# Minibinder variants against a Pseudonocardiaceae DUF6292 domain-containing protein

The target is a DUF6292 domain-containing protein from Pseudonocardiaceae.

Target sequence: MSGLIDTDLEFWFQRGLRAYLGEVARALGFGLESCTVDVDVPVSAYLAVDWRLRRFPERDVALLWDEVHGWAVAVEAACGEEMIVLSYLGGEDILPPPREVVRFLAALRAGTREPDRPGSPVLRRAGRHQELLPLLPAR

Starting binder sequence: RRERREYARFLLFITIGLRARGALEEDVRRFYRVVREEELPLREAYEFANRILAEEGLEPIPYRP

The two are predicted to dock like this:
């Protein structure tokens, strides 16, 4: 496998991932400026949520995603910068339809889903982004 | 305040990188404690994380901000 082919694969993967995250953000009523992608191993992302959970009214909320564990909802720790994961979406899909992510966050917001003691589900190994590319929106 | 939220998300990314490379939870807690107490700028936070990794013989995190 040549480095040029790998470079093209990673370019399209990152582009598709940002588009997917944009679809999720849009479905939640947020702009693309709320999304940040960290291209490391694993690839991960952070979506800033601009409202708060009733149970944690003084803490910022984020949606987190990574290519191994999938989606999670987290809050900032009381003492500052640390994020505490409240719940993982779970399931088998690492890139579920945006509506499923919306329902997950909405359930936590409404209180019909309770924060739990999350184990970090392992949905796949990091890398092999050619496996994910067909699941992402074009461009 | 937005700057602080953006700084916090990069600290999160660093700790994901620490764990992915095999750092212990006590290393992650030490990372947060030192970064907070010394008010490290983001570049220095990456440098400190990489010192923790080096102590353990683990691979470094590339600087990405």
């Amino acid at each position: 496998m040549s480095g040029l082919i790998d470079t093209d694969l990673e370019f399209w993967f990152q582009r598709g991932l940002r588009a997917y995250l944009g679809e999720v953000a849009r479905a939640l009523g947020f702009g693309l400026e709320s999304c940040t992608v960290d291209v490391d191993v694993p690839v991960s992302a952070y979506l800033a949520v601009d409202w708060r959970l009733r149970r944690f009214p003084e803490r910022d909320v984020a949606l987190l995603w990574d290519e191994v564990h999938g989606w999670a909802v987290a809050v900032e720790a009381a003492c500052g910068e640390e994020m505490i994961v409240l719940s993982y979406l779970g399931g088998e899909d690492i890139l579920p339809p945006p509506r499923e992510v919306v329902r997950f966050l909405a359930a936590l917001r409404a209180g019909t889903r309770e924060p739990d003691r999350p184990g970090s589900p392992v949905l796949r190994r990091a890398g092999r982004h050619q496996e994910l590319l067909p699941l992402l929106p074009a461009r | 305040r937005r700057e602080r939220r953006e700084y916090a998300r990069f600290l999160l990314f660093i700790t994901i990188g620490l764990r992915a490379r095999g750092a212990l939870e006590e290393d992650v807690r030490r990372f947060y404690r030192v970064v907070r107490e010394e008010e490290l700028p983001l570049r220095e936070a990456y440098e400190f994380a990489n010192r923790i990794l080096a102590e353990e013989g683990l691979e470094p995190i590339p600087y990405r901000p």

All structures and binding outcomes given here are computed predictions, with no measured affinities to support them.

Round 1. R36E, in the binder's second helix, is predicted to be severely damaging. Binder Arg36 rests against target Cys79, whereas the glutamate variant cannot be placed reliably on the target. Cys79 shares a loop with Glu81 and Glu82, so the new negative charge is probably repelled. The starting sequence remains the working design.

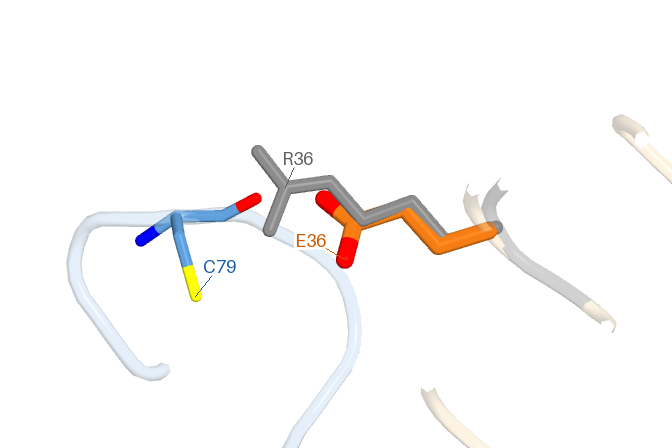
R36E beside target Cys79, overlaid on the earlier pose, with the old side chain gray, the new one orange and target residues blue, as in all close-ups. Throughout, dashed lines are the polar contacts of just the one model drawn; a bond that most other predictions lack is treated as absent in the text.

Round 2. The calculation strongly disfavors R36Y. No dependable binding mode emerges to replace the one in which Arg36 meets target Cys79. Because tyrosine is neutral, repulsion alone cannot explain the sensitivity of this position, and the positive charge near the acidic loop may itself matter.

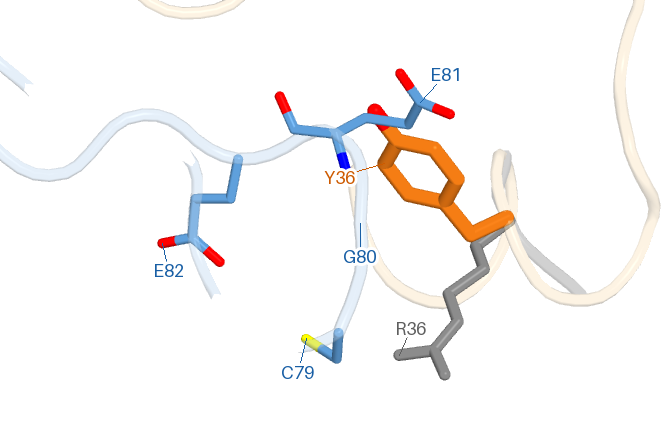
R36Y overlaid on the earlier pose, with target Cys79, Gly80, Glu81 and Glu82.

Round 3. With R9L, in the first helix, the modelled interface deteriorates sharply. Binder Arg9 hydrogen-bonds to target Thr36 and lies against both Thr36 and Tyr46 on the target's strands. Leucine has no polar group with which to keep that bond, which may be why the variant's placement is uncertain.

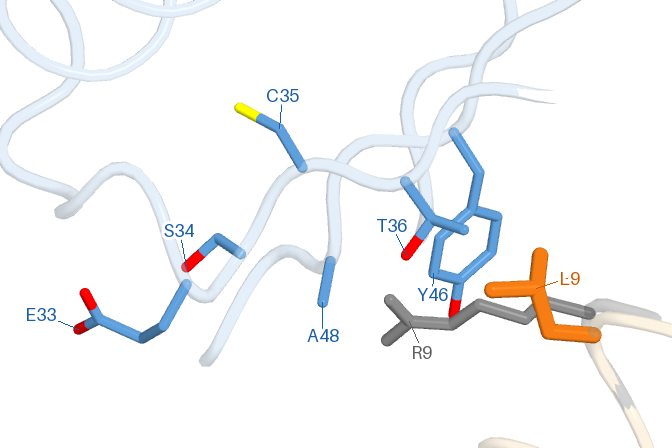
R9L among target residues including Thr36, Tyr46 and Ala48.

Round 4. R64P, in the binder's C-terminal loop, is heavily disfavored by the calculation. Arg64 forms a salt bridge with target Asp40, leans on that residue and hydrogen-bonds to the backbone of target Val39. Proline supplies neither the charge nor the hydrogen-bond donor and also restricts the backbone, any of which could account for the lack of a well-defined complex.

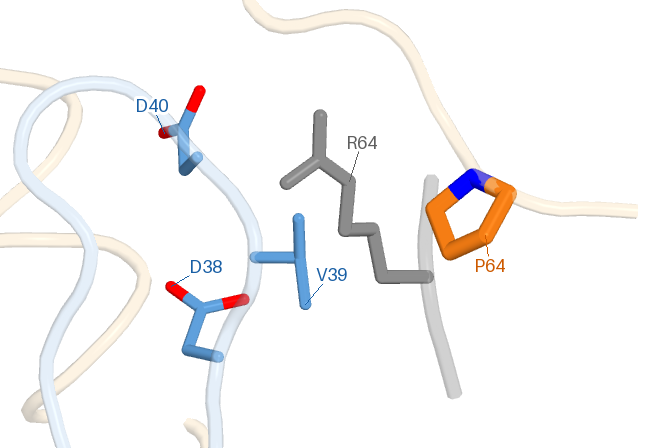
R64P superimposed on the earlier pose, with target Asp38, Val39 and Asp40.

Round 5. A8K, in the first helix, is predicted to be damaging. Ala8 only grazes target Glu76, while lysine forms salt bridges with target Glu76 and Glu81. Binder Leu12, Ala20 and Arg21 also gain contacts, but binder Arg1 loses its salt bridge to target Asp60, and binder Arg5 leaves target Ala48. The larger side chain may shift the helix, although the contacts do not clearly explain the net loss.

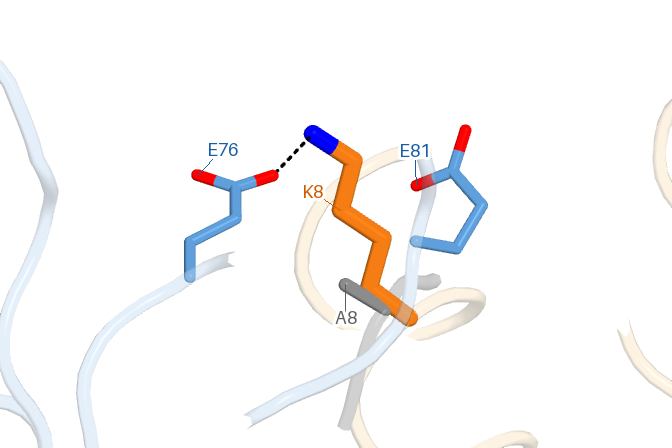
A8K with target Glu76 and Glu81.

Round 6. The modelled interface deteriorates greatly with R9N, and the binder has no reliable placement. Asparagine can form hydrogen bonds, but it is much shorter than arginine. It plausibly cannot reach target Thr36 while also covering Tyr46, suggesting that polarity alone is insufficient at binder position 9.

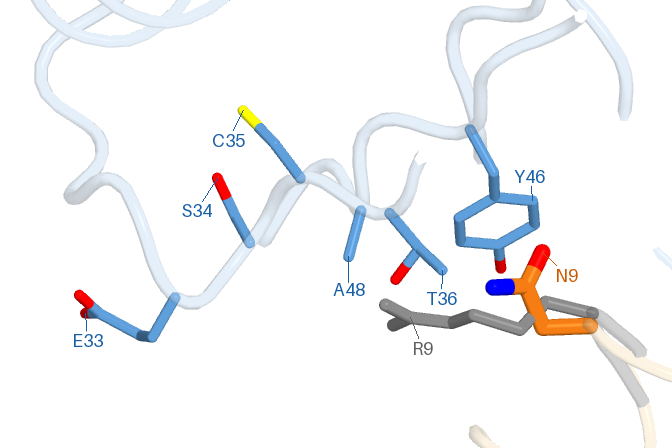
R9N overlaid on the earlier pose, near target Thr36, Tyr46 and Ala48.

Round 7. R21Y, in the first helix, is predicted to be highly damaging. The mutation removes the salt bridge between binder Arg21 and target Asp40, and the bound arrangement becomes uncertain. This acidic loop residue also pairs with binder Arg64, and the site appears to prefer having both positive partners.

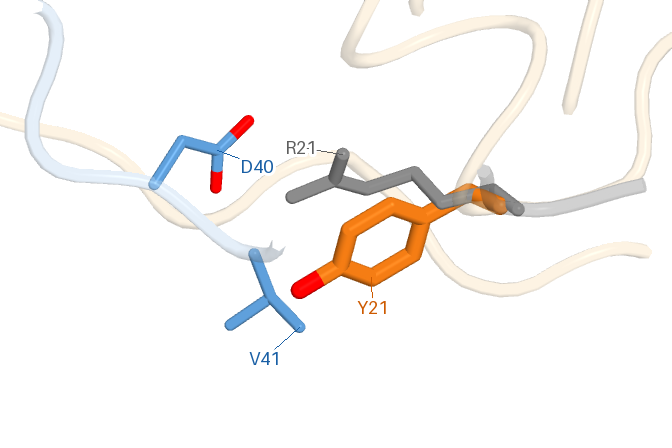
R21Y superimposed on the earlier pose, with target Asp40 and Val41.

Round 8. R9Q is predicted to be tolerated, leaving the design about level. Glutamine reproduces the hydrogen bond to target Thr36 and the packing against Thr36 and Tyr46. Together with the leucine and asparagine results, this implies that position 9 needs reach and a polar tip more than a charge. With no clear gain, the working design keeps Arg9.

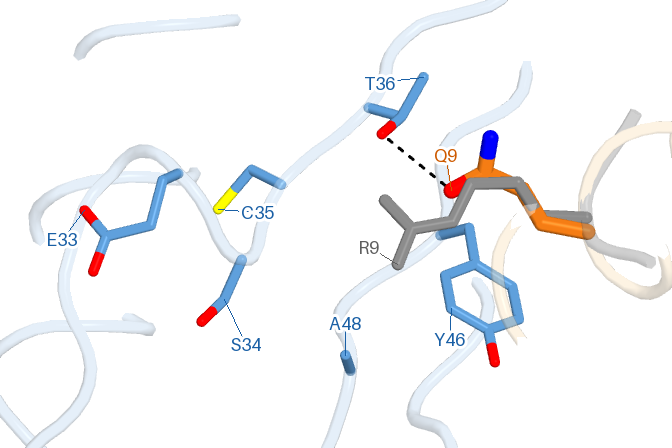
R9Q with target Thr36, Tyr46 and neighboring residues.

Round 9. R36F is strongly disfavored by the calculation. Phenylalanine could in principle offer target Cys79 a nonpolar surface, yet no trustworthy complex results. Acidic, polar aromatic and nonpolar aromatic replacements all fare poorly here, supporting the inference that the target's acidic loop favors a flexible, positive side chain at this position.

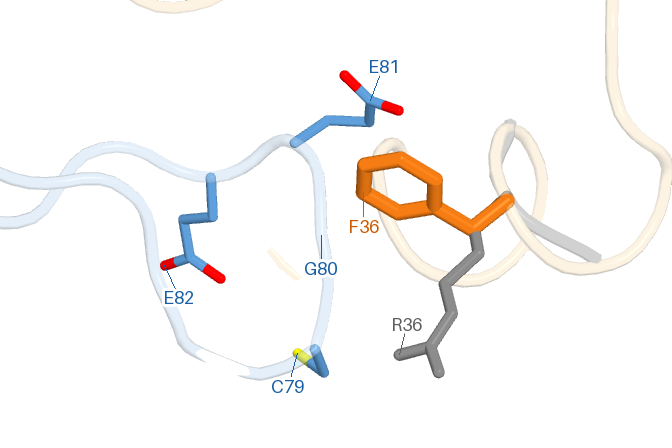
R36F overlaid on the earlier pose, beside the target loop from Cys79 to Glu82.

Round 10. R9F is predicted to be damaging, though less so than R9L or R9N. The ring cannot replace the hydrogen bond to target Thr36. Its larger surface might recover some packing near target Tyr46, but the binder's position is too uncertain to tell. The working design is still the starting sequence.

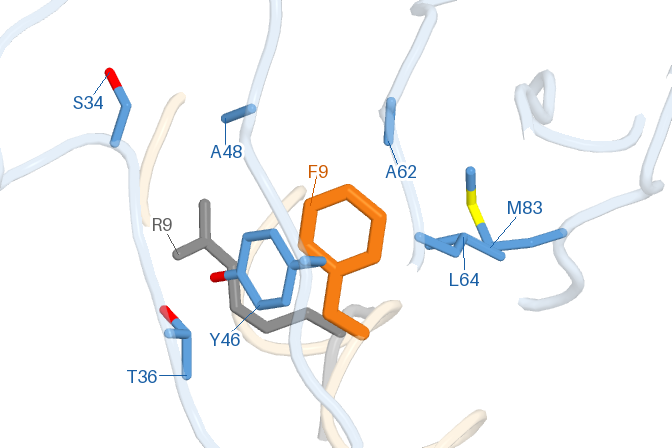
R9F among target residues including Thr36, Tyr46, Leu64 and Met83.

Round 11. With L12Y, in the first helix, the modelled interface improves. Leucine and tyrosine both sit against target Leu64 and Met83, so no new partner explains the gain. The broader aromatic ring may cover this hydrophobic patch more fully. Tyr12 enters the working design.

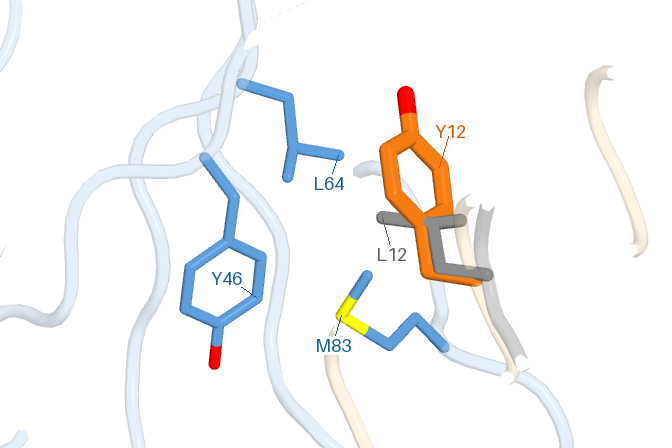
L12Y with target Tyr46, Leu64 and Met83.

Round 12. R19E, also in the first helix, is predicted to be severely damaging. In the working design, Arg19 forms a salt bridge with target Glu82. The variant docks differently, with Glu19 paired to target Arg15 and Arg18. Placing a negative charge near Glu82 probably destabilizes the original arrangement, and the new salt bridges do not appear to compensate. Arg19 is retained.

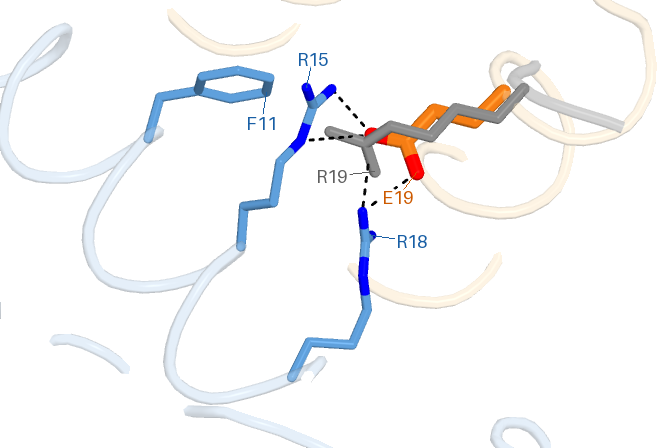
R19E with target Phe11, Arg15 and Arg18, the earlier binder being laid onto the variant's pose.

Round 13. The calculation disfavors F13V. From the first helix, Phe13 spreads across target strand residues Thr36, Asp38, Ser44, Ala45 and Tyr46, of which valine reaches only Asp38. Binder Arg9 trades its hydrogen bond to Thr36 for a salt bridge with Asp38, while binder Arg64 loses its own bridge to Asp38. Binder Arg21 gains a hydrogen bond to the backbone of target Val41, but the lost ring packing seems to matter more, and Phe13 stays.

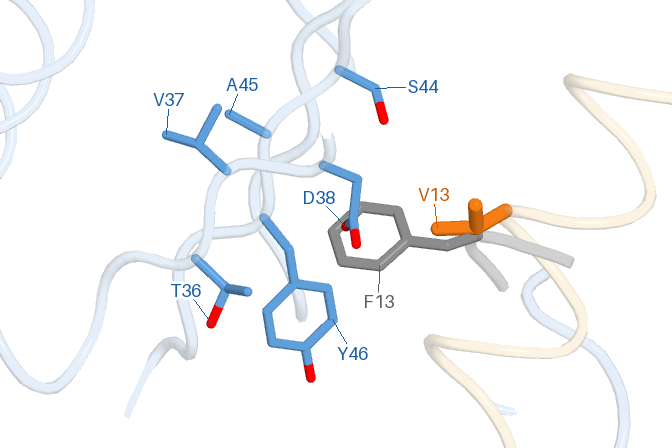
F13V against target Thr36 to Asp38 and Ser44 to Tyr46.

Round 14. F10A, in the first helix, is predicted to be advantageous. Phe10 only brushes target Thr36 in the working design, and alanine makes no persistent target contact. Elsewhere, binder Tyr7 comes to rest on target Cys79, and binder Arg64 loses its hydrogen bond to the backbone of target Val39. Removing a bulky, little-used ring may let the helix settle better, though the contacts leave the cause open. Ala10 is carried forward with Tyr12.

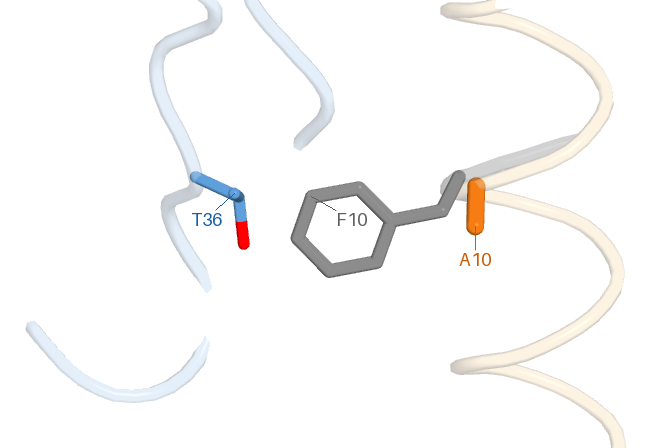
F10A next to target Thr36.

Round 15. Y32Q, in the second helix, is favored by the calculation. Tyrosine lies along target Gly80, Glu81 and Glu82, and glutamine keeps only the glutamate contacts. Binder Ala8 and Leu11 now meet target Gly80 and Glu81, respectively, and binder Arg5 gains a hydrogen bond to target Tyr46. In exchange, binder Tyr7 and Arg36 part from target Cys79 and Gly80, and binder Arg19 loses its salt bridge to Glu82. The slimmer polar side chain may let this loop fit more closely against the first helix. Gln32 joins the working design.

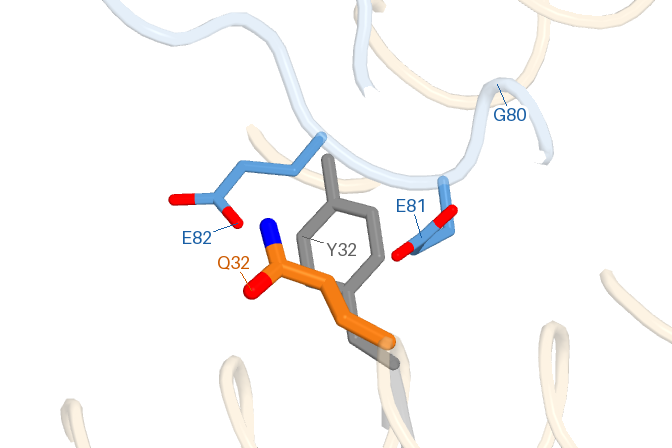
Y32Q with target Gly80, Glu81 and Glu82.

Round 16. With F13Q, the modelled interface deteriorates sharply. Like valine, glutamine touches only target Asp38 out of the surface that the ring covers. Binder Arg64 gains a hydrogen bond to the backbone of target Val39 but loses its salt bridge to Asp40, and binder Arg9 again loses its bond to target Thr36. Both replacements suggest that the ring provides broad packing and helps keep nearby polar contacts aligned. The mutation is not adopted.

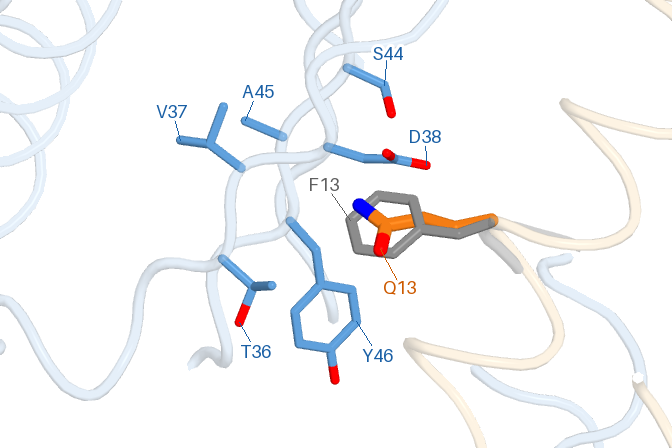
F13Q against target Thr36 to Asp38 and Ser44 to Tyr46.

The best design overall is F10A+L12Y+Y32Q. The calculation favors it over the starting sequence by a wide margin, and its interface is predicted with confidence.

Final binder sequence: RRERREYARALYFITIGLRARGALEEDVRRFQRVVREEELPLREAYEFANRILAEEGLEPIPYRP

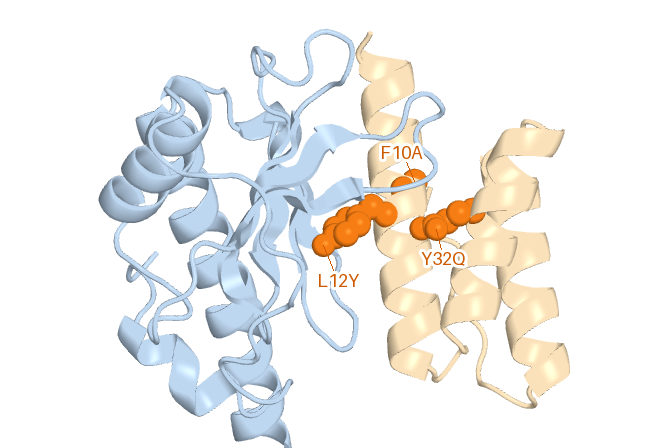
The whole final complex, with the target pale blue, the binder pale orange and the side chains of F10A+L12Y+Y32Q as orange spheres.

Against this target, the predictions favor a binder whose first helix presents an aromatic center, with Phe13 across the target strands from Thr36 to Tyr46 and Tyr12 on target Leu64 and Met83. Beside them, binder position 9 suits a long hydrogen-bonding side chain, arginine or glutamine, that reaches target Thr36. Arginines meet the surrounding acidic surface: in the final model, binder Arg21 pairs with target Asp40, Arg64 with Asp38 and Asp40, and Arg36 with Glu81. Binder Arg4 and Arg5 engage target Asp60, Arg5 also reaches Glu76, and binder Leu11 and Ile16 rest on target Glu81 and Pro42, although no mutation tests these four positions.

Less bulk is favored at binder positions 8 and 10, where alanine is preferred to lysine and phenylalanine respectively, and at position 32, where glutamine is preferred to tyrosine. The predictions argue against acidic residues at positions 19 and 36 facing the target's Glu81 and Glu82 loop, against giving up the arginines at 21, 36 and 64, against short or nonpolar side chains at 9, and against removing the ring at 13.